# Redesigning a nanobody against a DUF779 domain-containing protein

The target, a bacterial DUF779 domain-containing protein: MTTVHITARAADAVTRVRAARAGALTFTIDGGCCEGTAPHLFEDAVLAGGAERIGDVAGVPVYLQPAMAAPYRAATVTIDVVDDPTSDAMSLETEYGLRFVLREGRVESS

The starting nanobody, numbered sequentially along its chain: DVQLQASGGGSVQAGGSLRLSCVASQNILSILKMGWYRQVPGSQRERVALIQRDRIKYAGSVEGRFTISRDNAKNSIYLQMNNLKPEDSAVYYCRALKNNSYWGQGTQVTVSS

All structures and outcomes here were predicted by computation, and none was measured experimentally.

## Round 1: L50N/R55H/K57R

In CDR2, L50 lay against target D88, R55 hydrogen-bonded to the backbone of target E95, and K57 bound target T86 and D88. The prediction for these changes was weaker binding. N50 only grazed D88, H55 had no stable partner, and R57 bonded to the backbone of target P85 instead. Loosening the hold on D88 probably contributed, and the starting design remained the baseline.

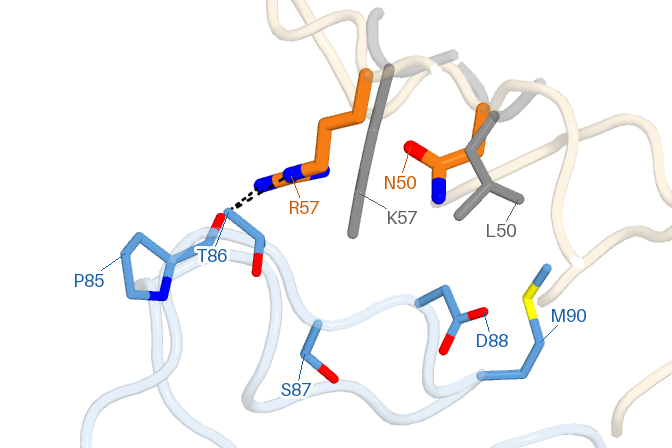
K57R and L50N near target P85, T86 and D88, with old side chains gray, new ones orange and target residues blue. Dashes in these pictures mark polar contacts in a single prediction; the text follows the consensus of the predictions, so the two can differ.

## Round 2: Q52H/R53G/N100G

In CDR2, Q52 hydrogen-bonded to target T94 and R53 formed a salt bridge with target E95, while N100 in CDR3 bonded to the backbone of target V46. With these changes, predicted affinity fell. H52 and G100 only brushed the target and G53 lost contact, so the missing polar bonds were the likely cost.

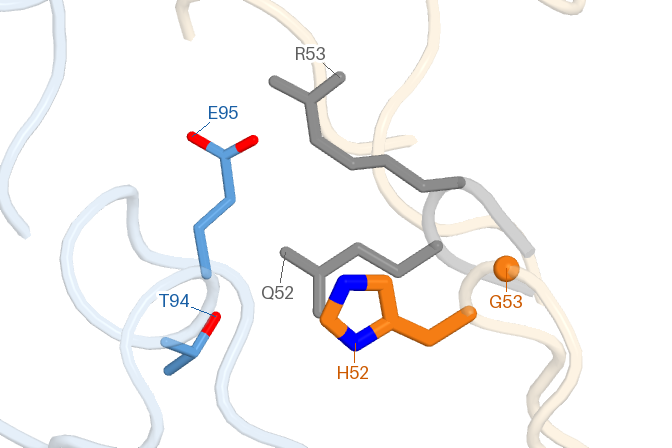
Q52H and R53G beside target T94 and E95.

## Round 3: R53G/K57L/L97I

R53 and K57 paired with target E95 and D88, and L97 in CDR3 rested on target F42, M90 and S91. The changes made the nanobody a far weaker predicted binder, with no reliable pose. Removing two salt bridges while reshaping a hydrophobic contact may have been too much.

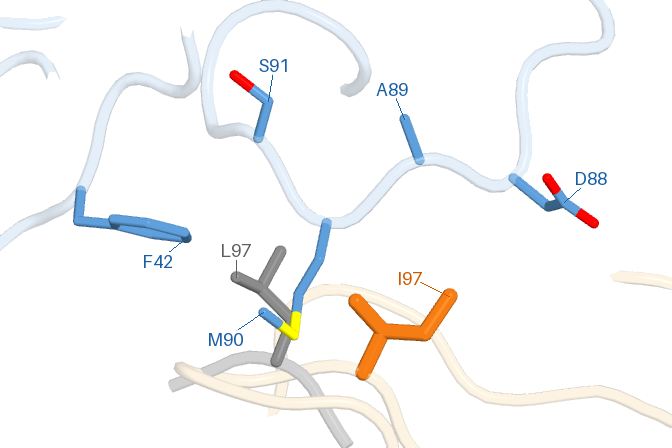
L97I near target F42, M90 and S91.

## Round 4: K57L/N99T/S101T

K57 bound target T86 and D88. In CDR3, N99 contacted target A45 and V46, and S101 touched target M90. Here the prediction was stronger binding, and this became the baseline.

L57 packed against D88, T99 paired backbone to backbone with target E43, and T101 reached target F42 as well as M90. Threonine's extra methyl group plausibly suited that hydrophobic patch, although no single change could be credited. N100 lost its bond to V46, while Q52, R53 and R55 gained bonds to the target backbone.

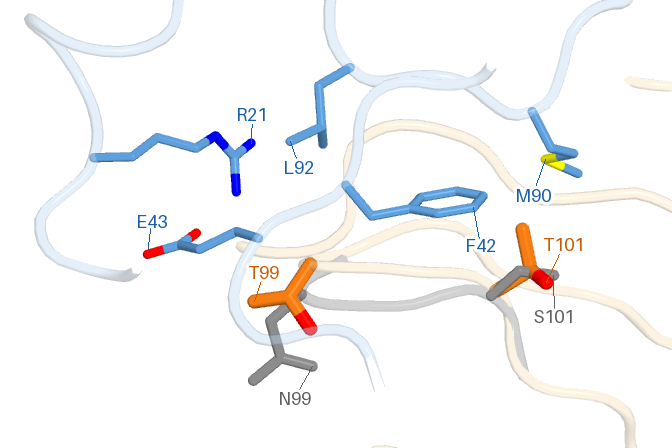
N99T and S101T near target F42, E43 and M90, with the old binder laid onto the new pose.

## Round 5: Q52R/N100E/T101P

Q52 bonded to the backbone of target T94, while N100 and T101 lay against target F42. Modelled affinity dropped sharply with these changes, and no dependable pose emerged. Arginine may have been too long at 52, and proline, which lacks a backbone NH, may have distorted CDR3.

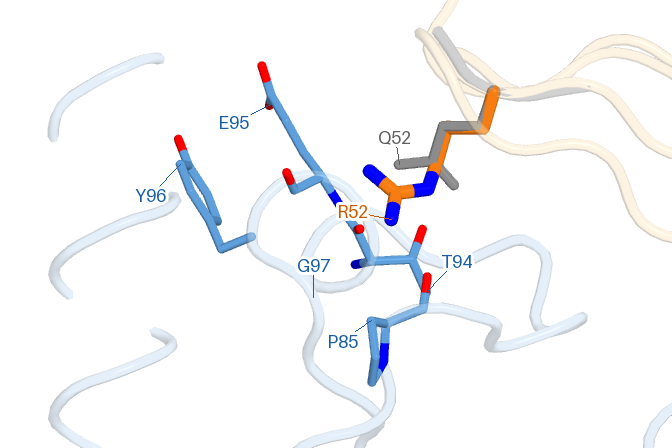
Q52R near target T94 and E95, laid onto the baseline pose.

## Round 6: L32K/Q52G/T101D

L32 in CDR1 touched target L92 and E95, Q52 bonded to target T94, and T101 covered target F42 and M90. These changes left predicted binding much weaker and the pose uncertain. Glycine removed a bonding side chain, and placing charges beside nonpolar residues was probably costly.

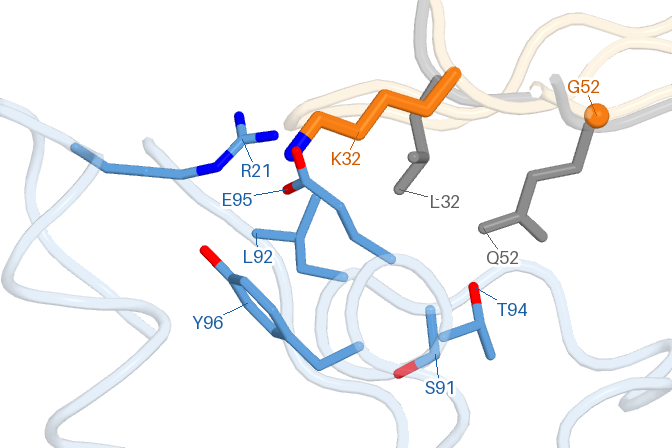
L32K and Q52G near target L92, T94 and E95, laid onto the baseline pose.

## Round 7: Q52M/T99N/T101N

Q52 bonded to target T94, T99 paired with target E43, and T101 sat on target F42 and M90. The forecast was far weaker binding, without a credible pose. Methionine could not replace glutamine's hydrogen bond, and N101 probably suited the hydrophobic patch poorly.

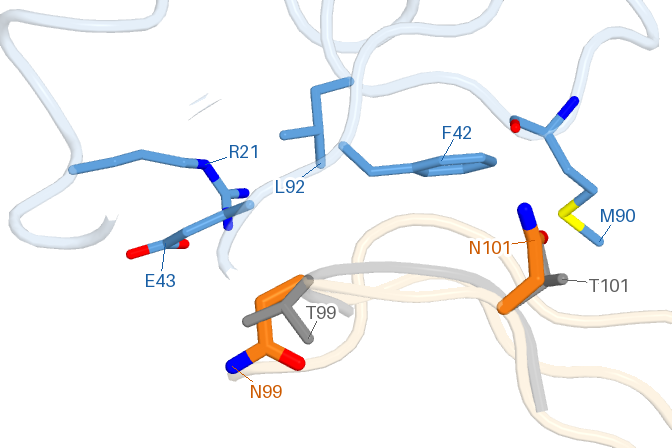
T99N and T101N near target F42, E43 and M90, laid onto the baseline pose.

## Round 8: L32F/K33Y/N100V

L32 touched target L92 and E95, and N100 touched target F42. K33, also in CDR1, lay against target M90 and hydrogen-bonded to target T94 and the backbone of S87 and A89. Once these were changed, computed affinity fell steeply and the pose was unresolved. Tyrosine was unlikely to replace a lysine amine that served several partners.

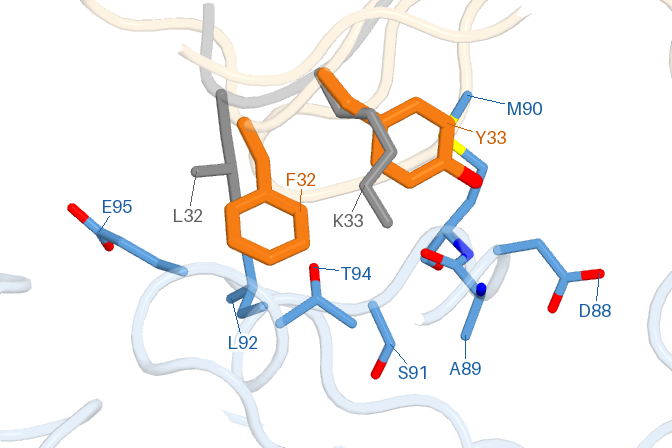
K33Y and L32F near target A89, M90, L92 and T94, laid onto the baseline pose.

## Round 9: K33F/L97D/N100H

K33 bonded to target S87, A89 and T94, L97 rested on target F42 and M90 through L92, and N100 touched F42. The changes gave a far weaker predicted binder with no settled pose. Phenylalanine offered no hydrogen bonds, and aspartate probably buried a charge against nonpolar surface.

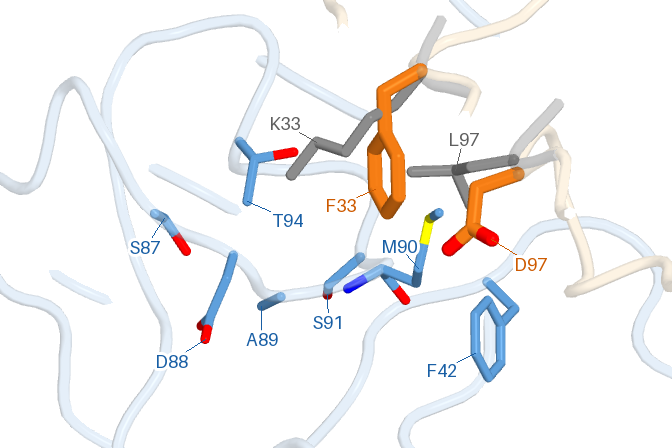
K33F and L97D near target F42, S87, M90 and T94, laid onto the baseline pose.

## Round 10: L32Y/L97W/K98R

L32 and L97 both contacted target L92, and the backbone of K98 in CDR3 bonded to target R21. Binding was predicted to be much weaker, with no trustworthy pose. Two large rings may have overfilled spaces that suited leucine.

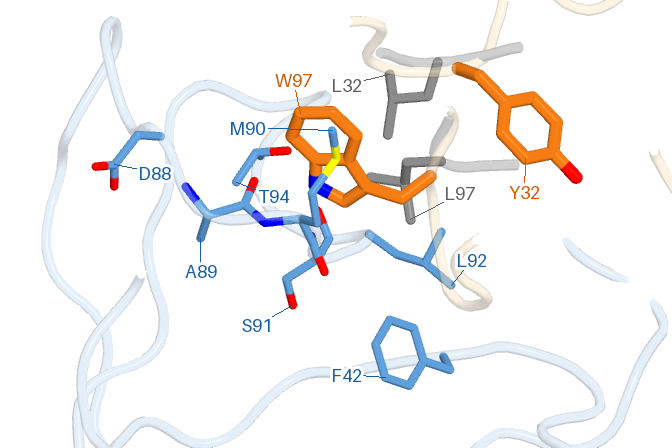
L97W and L32Y near target F42, M90 and L92, laid onto the baseline pose.

## Round 11: L32F/R55L/R95K

L32 touched target L92 and E95, and R55 bonded to the backbone of target P85. The binder's R95, in CDR3, paired with target E35 and lay against target M90. With these changes, expected affinity declined sharply and no firm pose remained. Leucine could not make R55's bond, and lysine may have lacked arginine's reach.

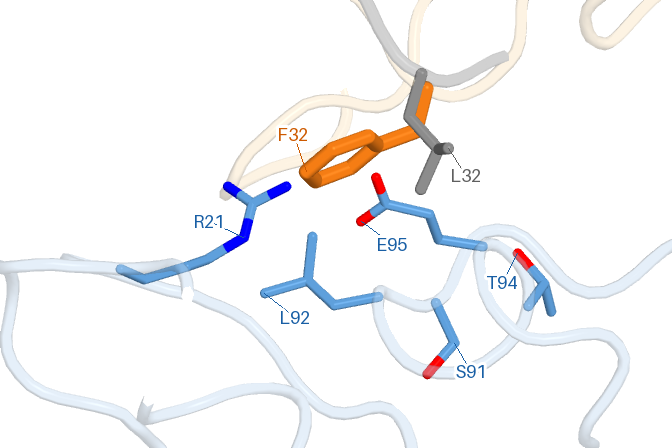
L32F near target L92 and E95, laid onto the baseline pose.

## Round 12: L50Y/R53E/T101I

L50 lay against target D88, R53 paired with target E95, and T101 touched target F42 and M90. The changes weakened predicted binding greatly and left the pose in doubt. Reversing the charge facing E95 probably created repulsion, and tyrosine may have crowded D88.

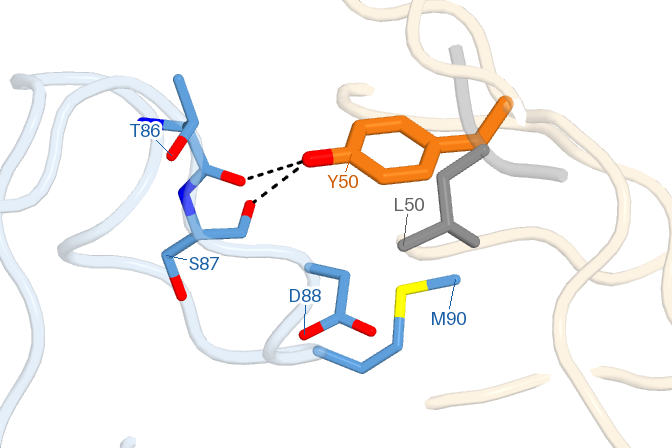
L50Y near target S87, D88 and M90.

## Round 13: L32Q/R95E/N100H

L32 contacted target L92 and E95, the binder's R95 paired with target E35, and N100 touched target F42. The prediction was far weaker binding, with no convincing pose. The likeliest problem was a binder glutamate where arginine had complemented E35.

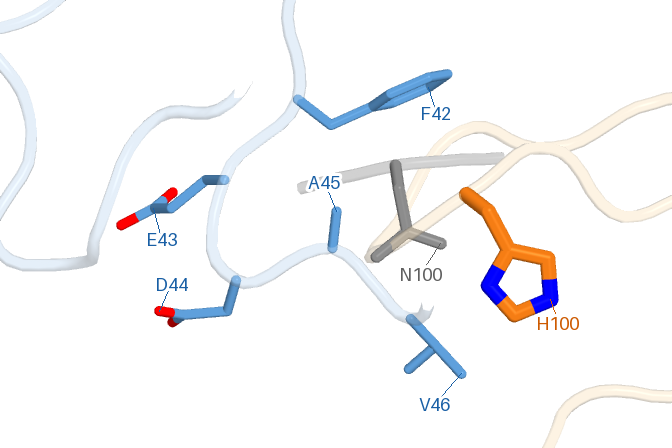
N100H near target F42, A45 and V46.

## Round 14: R55K/T99V/T101V

R55 bonded to target P85, T99 paired with target E43, and T101 sat on target F42 and M90. These changes sent modelled affinity far down, and no reliable pose was found. The contacts did not explain this, since valine nearly matches threonine's shape and lysine keeps the charge.

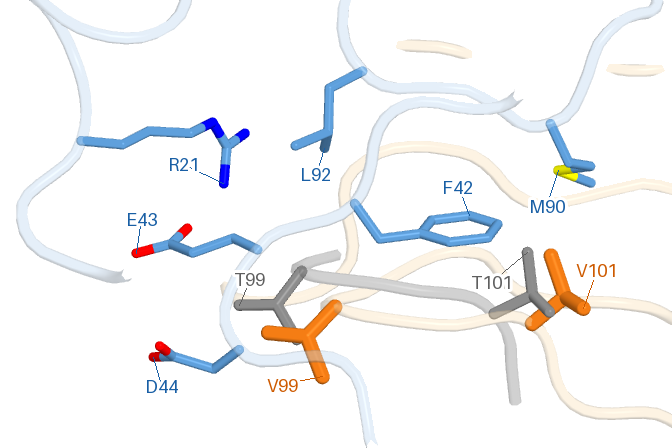
T99V and T101V near target F42, E43 and M90.

## Round 15: L57R/T99N/N100E

L57 lay against target D88, T99 paired with the backbone of target E43, and N100 touched target F42. The changes made the nanobody a stronger predicted binder, and it became the baseline.

R57 formed a salt bridge with D88 and bonded to the backbone of target T86. N99 kept the E43 pairing and added a side-chain bond to that backbone. E100 packed against target F42 and A45 and bonded to the backbone of V46. These gains presumably outweighed the loss of K98's bond to target R21. All three substitutions had appeared in weaker variants, so their setting evidently mattered.

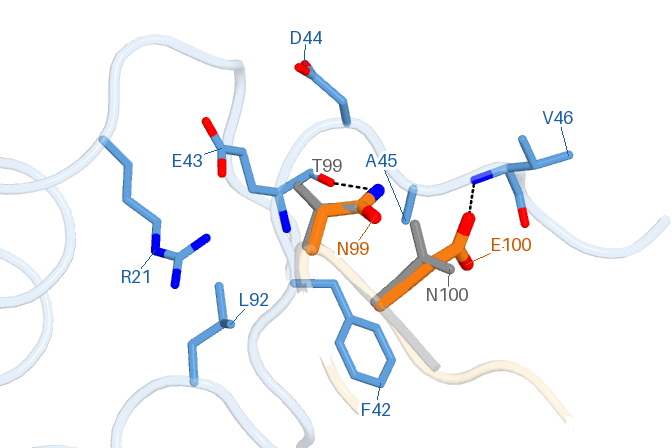
T99N and N100E near target F42, E43, A45 and V46.

## Round 16: R53N/R95M/N99Y

R53 paired with target E95, the binder's R95 lay against target M90, and N99 bonded to target E43. Computed binding came out far weaker, with no dependable pose. Losing two positive charges beside an acidic surface probably hurt, and tyrosine may have disturbed the E43 pairing.

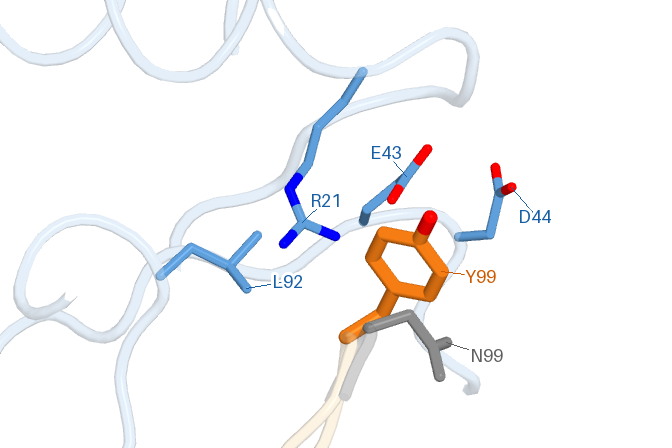
N99Y near target R21, E43 and D44, laid onto the baseline pose.

## Round 17: R57L/E100G/T101F

R57 held target T86 and D88, E100 contacted target F42, A45 and V46, and T101 sat on F42 and target M90. With these changes, predicted affinity fell a long way. L57 merely packed against T86, G100 hardly reached F42, and framework Y37 lost target C33. F101 still touched F42 and M90, apparently without compensating for the lost polar bonds.

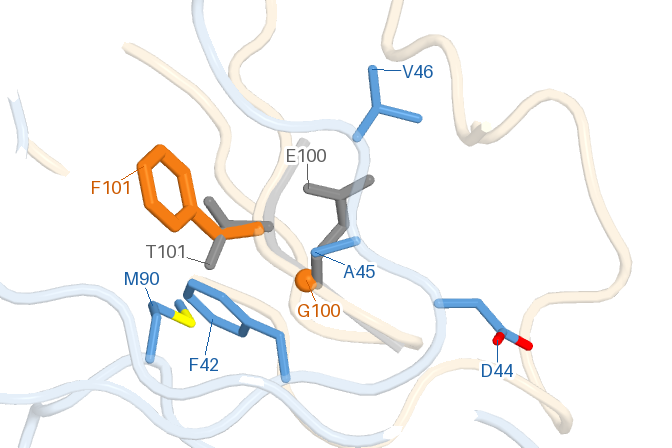
E100G and T101F near target F42, V46 and M90.

## Round 18: L50I/R57E/L97I

L50 and R57 both contacted target D88, and L97 rested on target F42, M90 and S91. The changes left a much weaker predicted binder and an uncertain pose. E57 probably repelled D88, and isoleucine's branching may have fitted less well than leucine's.

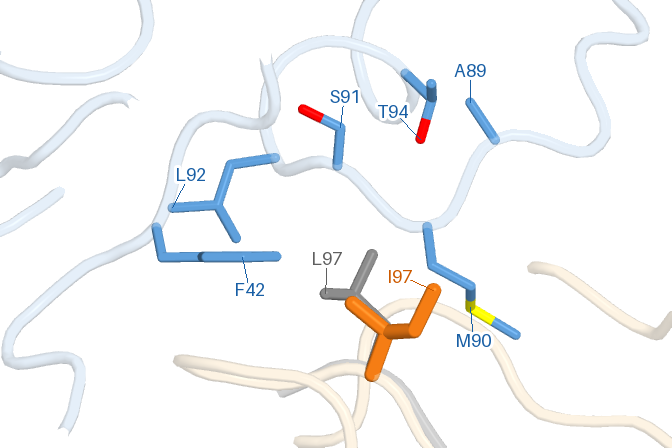
L97I near target F42, M90 and S91, laid onto the baseline pose.

## The final design: K57R/N100E/S101T

The best design came from round 15, with a confidently modelled interface and far better predicted binding than the start.

Its sequence: DVQLQASGGGSVQAGGSLRLSCVASQNILSILKMGWYRQVPGSQRERVALIQRDRIRYAGSVEGRFTISRDNAKNSIYLQMNNLKPEDSAVYYCRALKNETYWGQGTQVTVSS

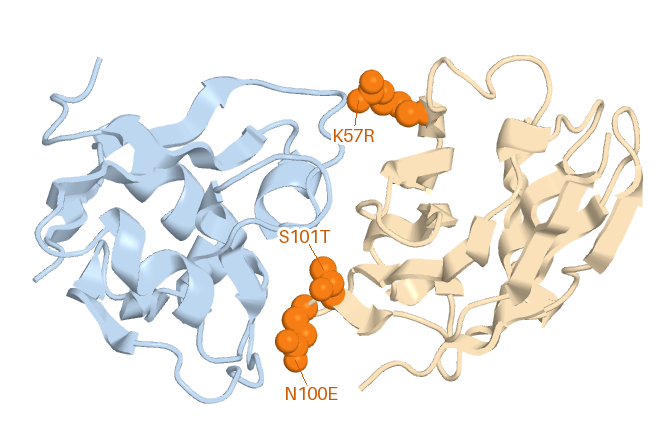
The final complex, with the target pale blue, the binder pale orange and side chains that differ from the start as orange spheres.

## What this target wants

The predictions favor a binder that meets the target's acidic residues with positive charges: framework R47 and CDR2 R57 at target D88, and R53 at target E95. They also favor side chains that donate hydrogen bonds, with K33 serving target S87, A89 and T94, Q52 serving T94, and R55 serving P85.

Around target F42 and M90, the preferred packing came from modestly sized L97 and T101, supported by the binder's R95. N99 and E100 bound the target backbone at E43 and V46, L32 and L50 packed against target E95 and D88, and framework Y37 and W103 covered target C33.

The predictions disfavor acidic residues at binder positions 53, 57 and 95, aromatic rings at 32, 33, 50 and 97, and glycine in place of bonding side chains. Because changes always came in groups, each of these preferences remains an inference.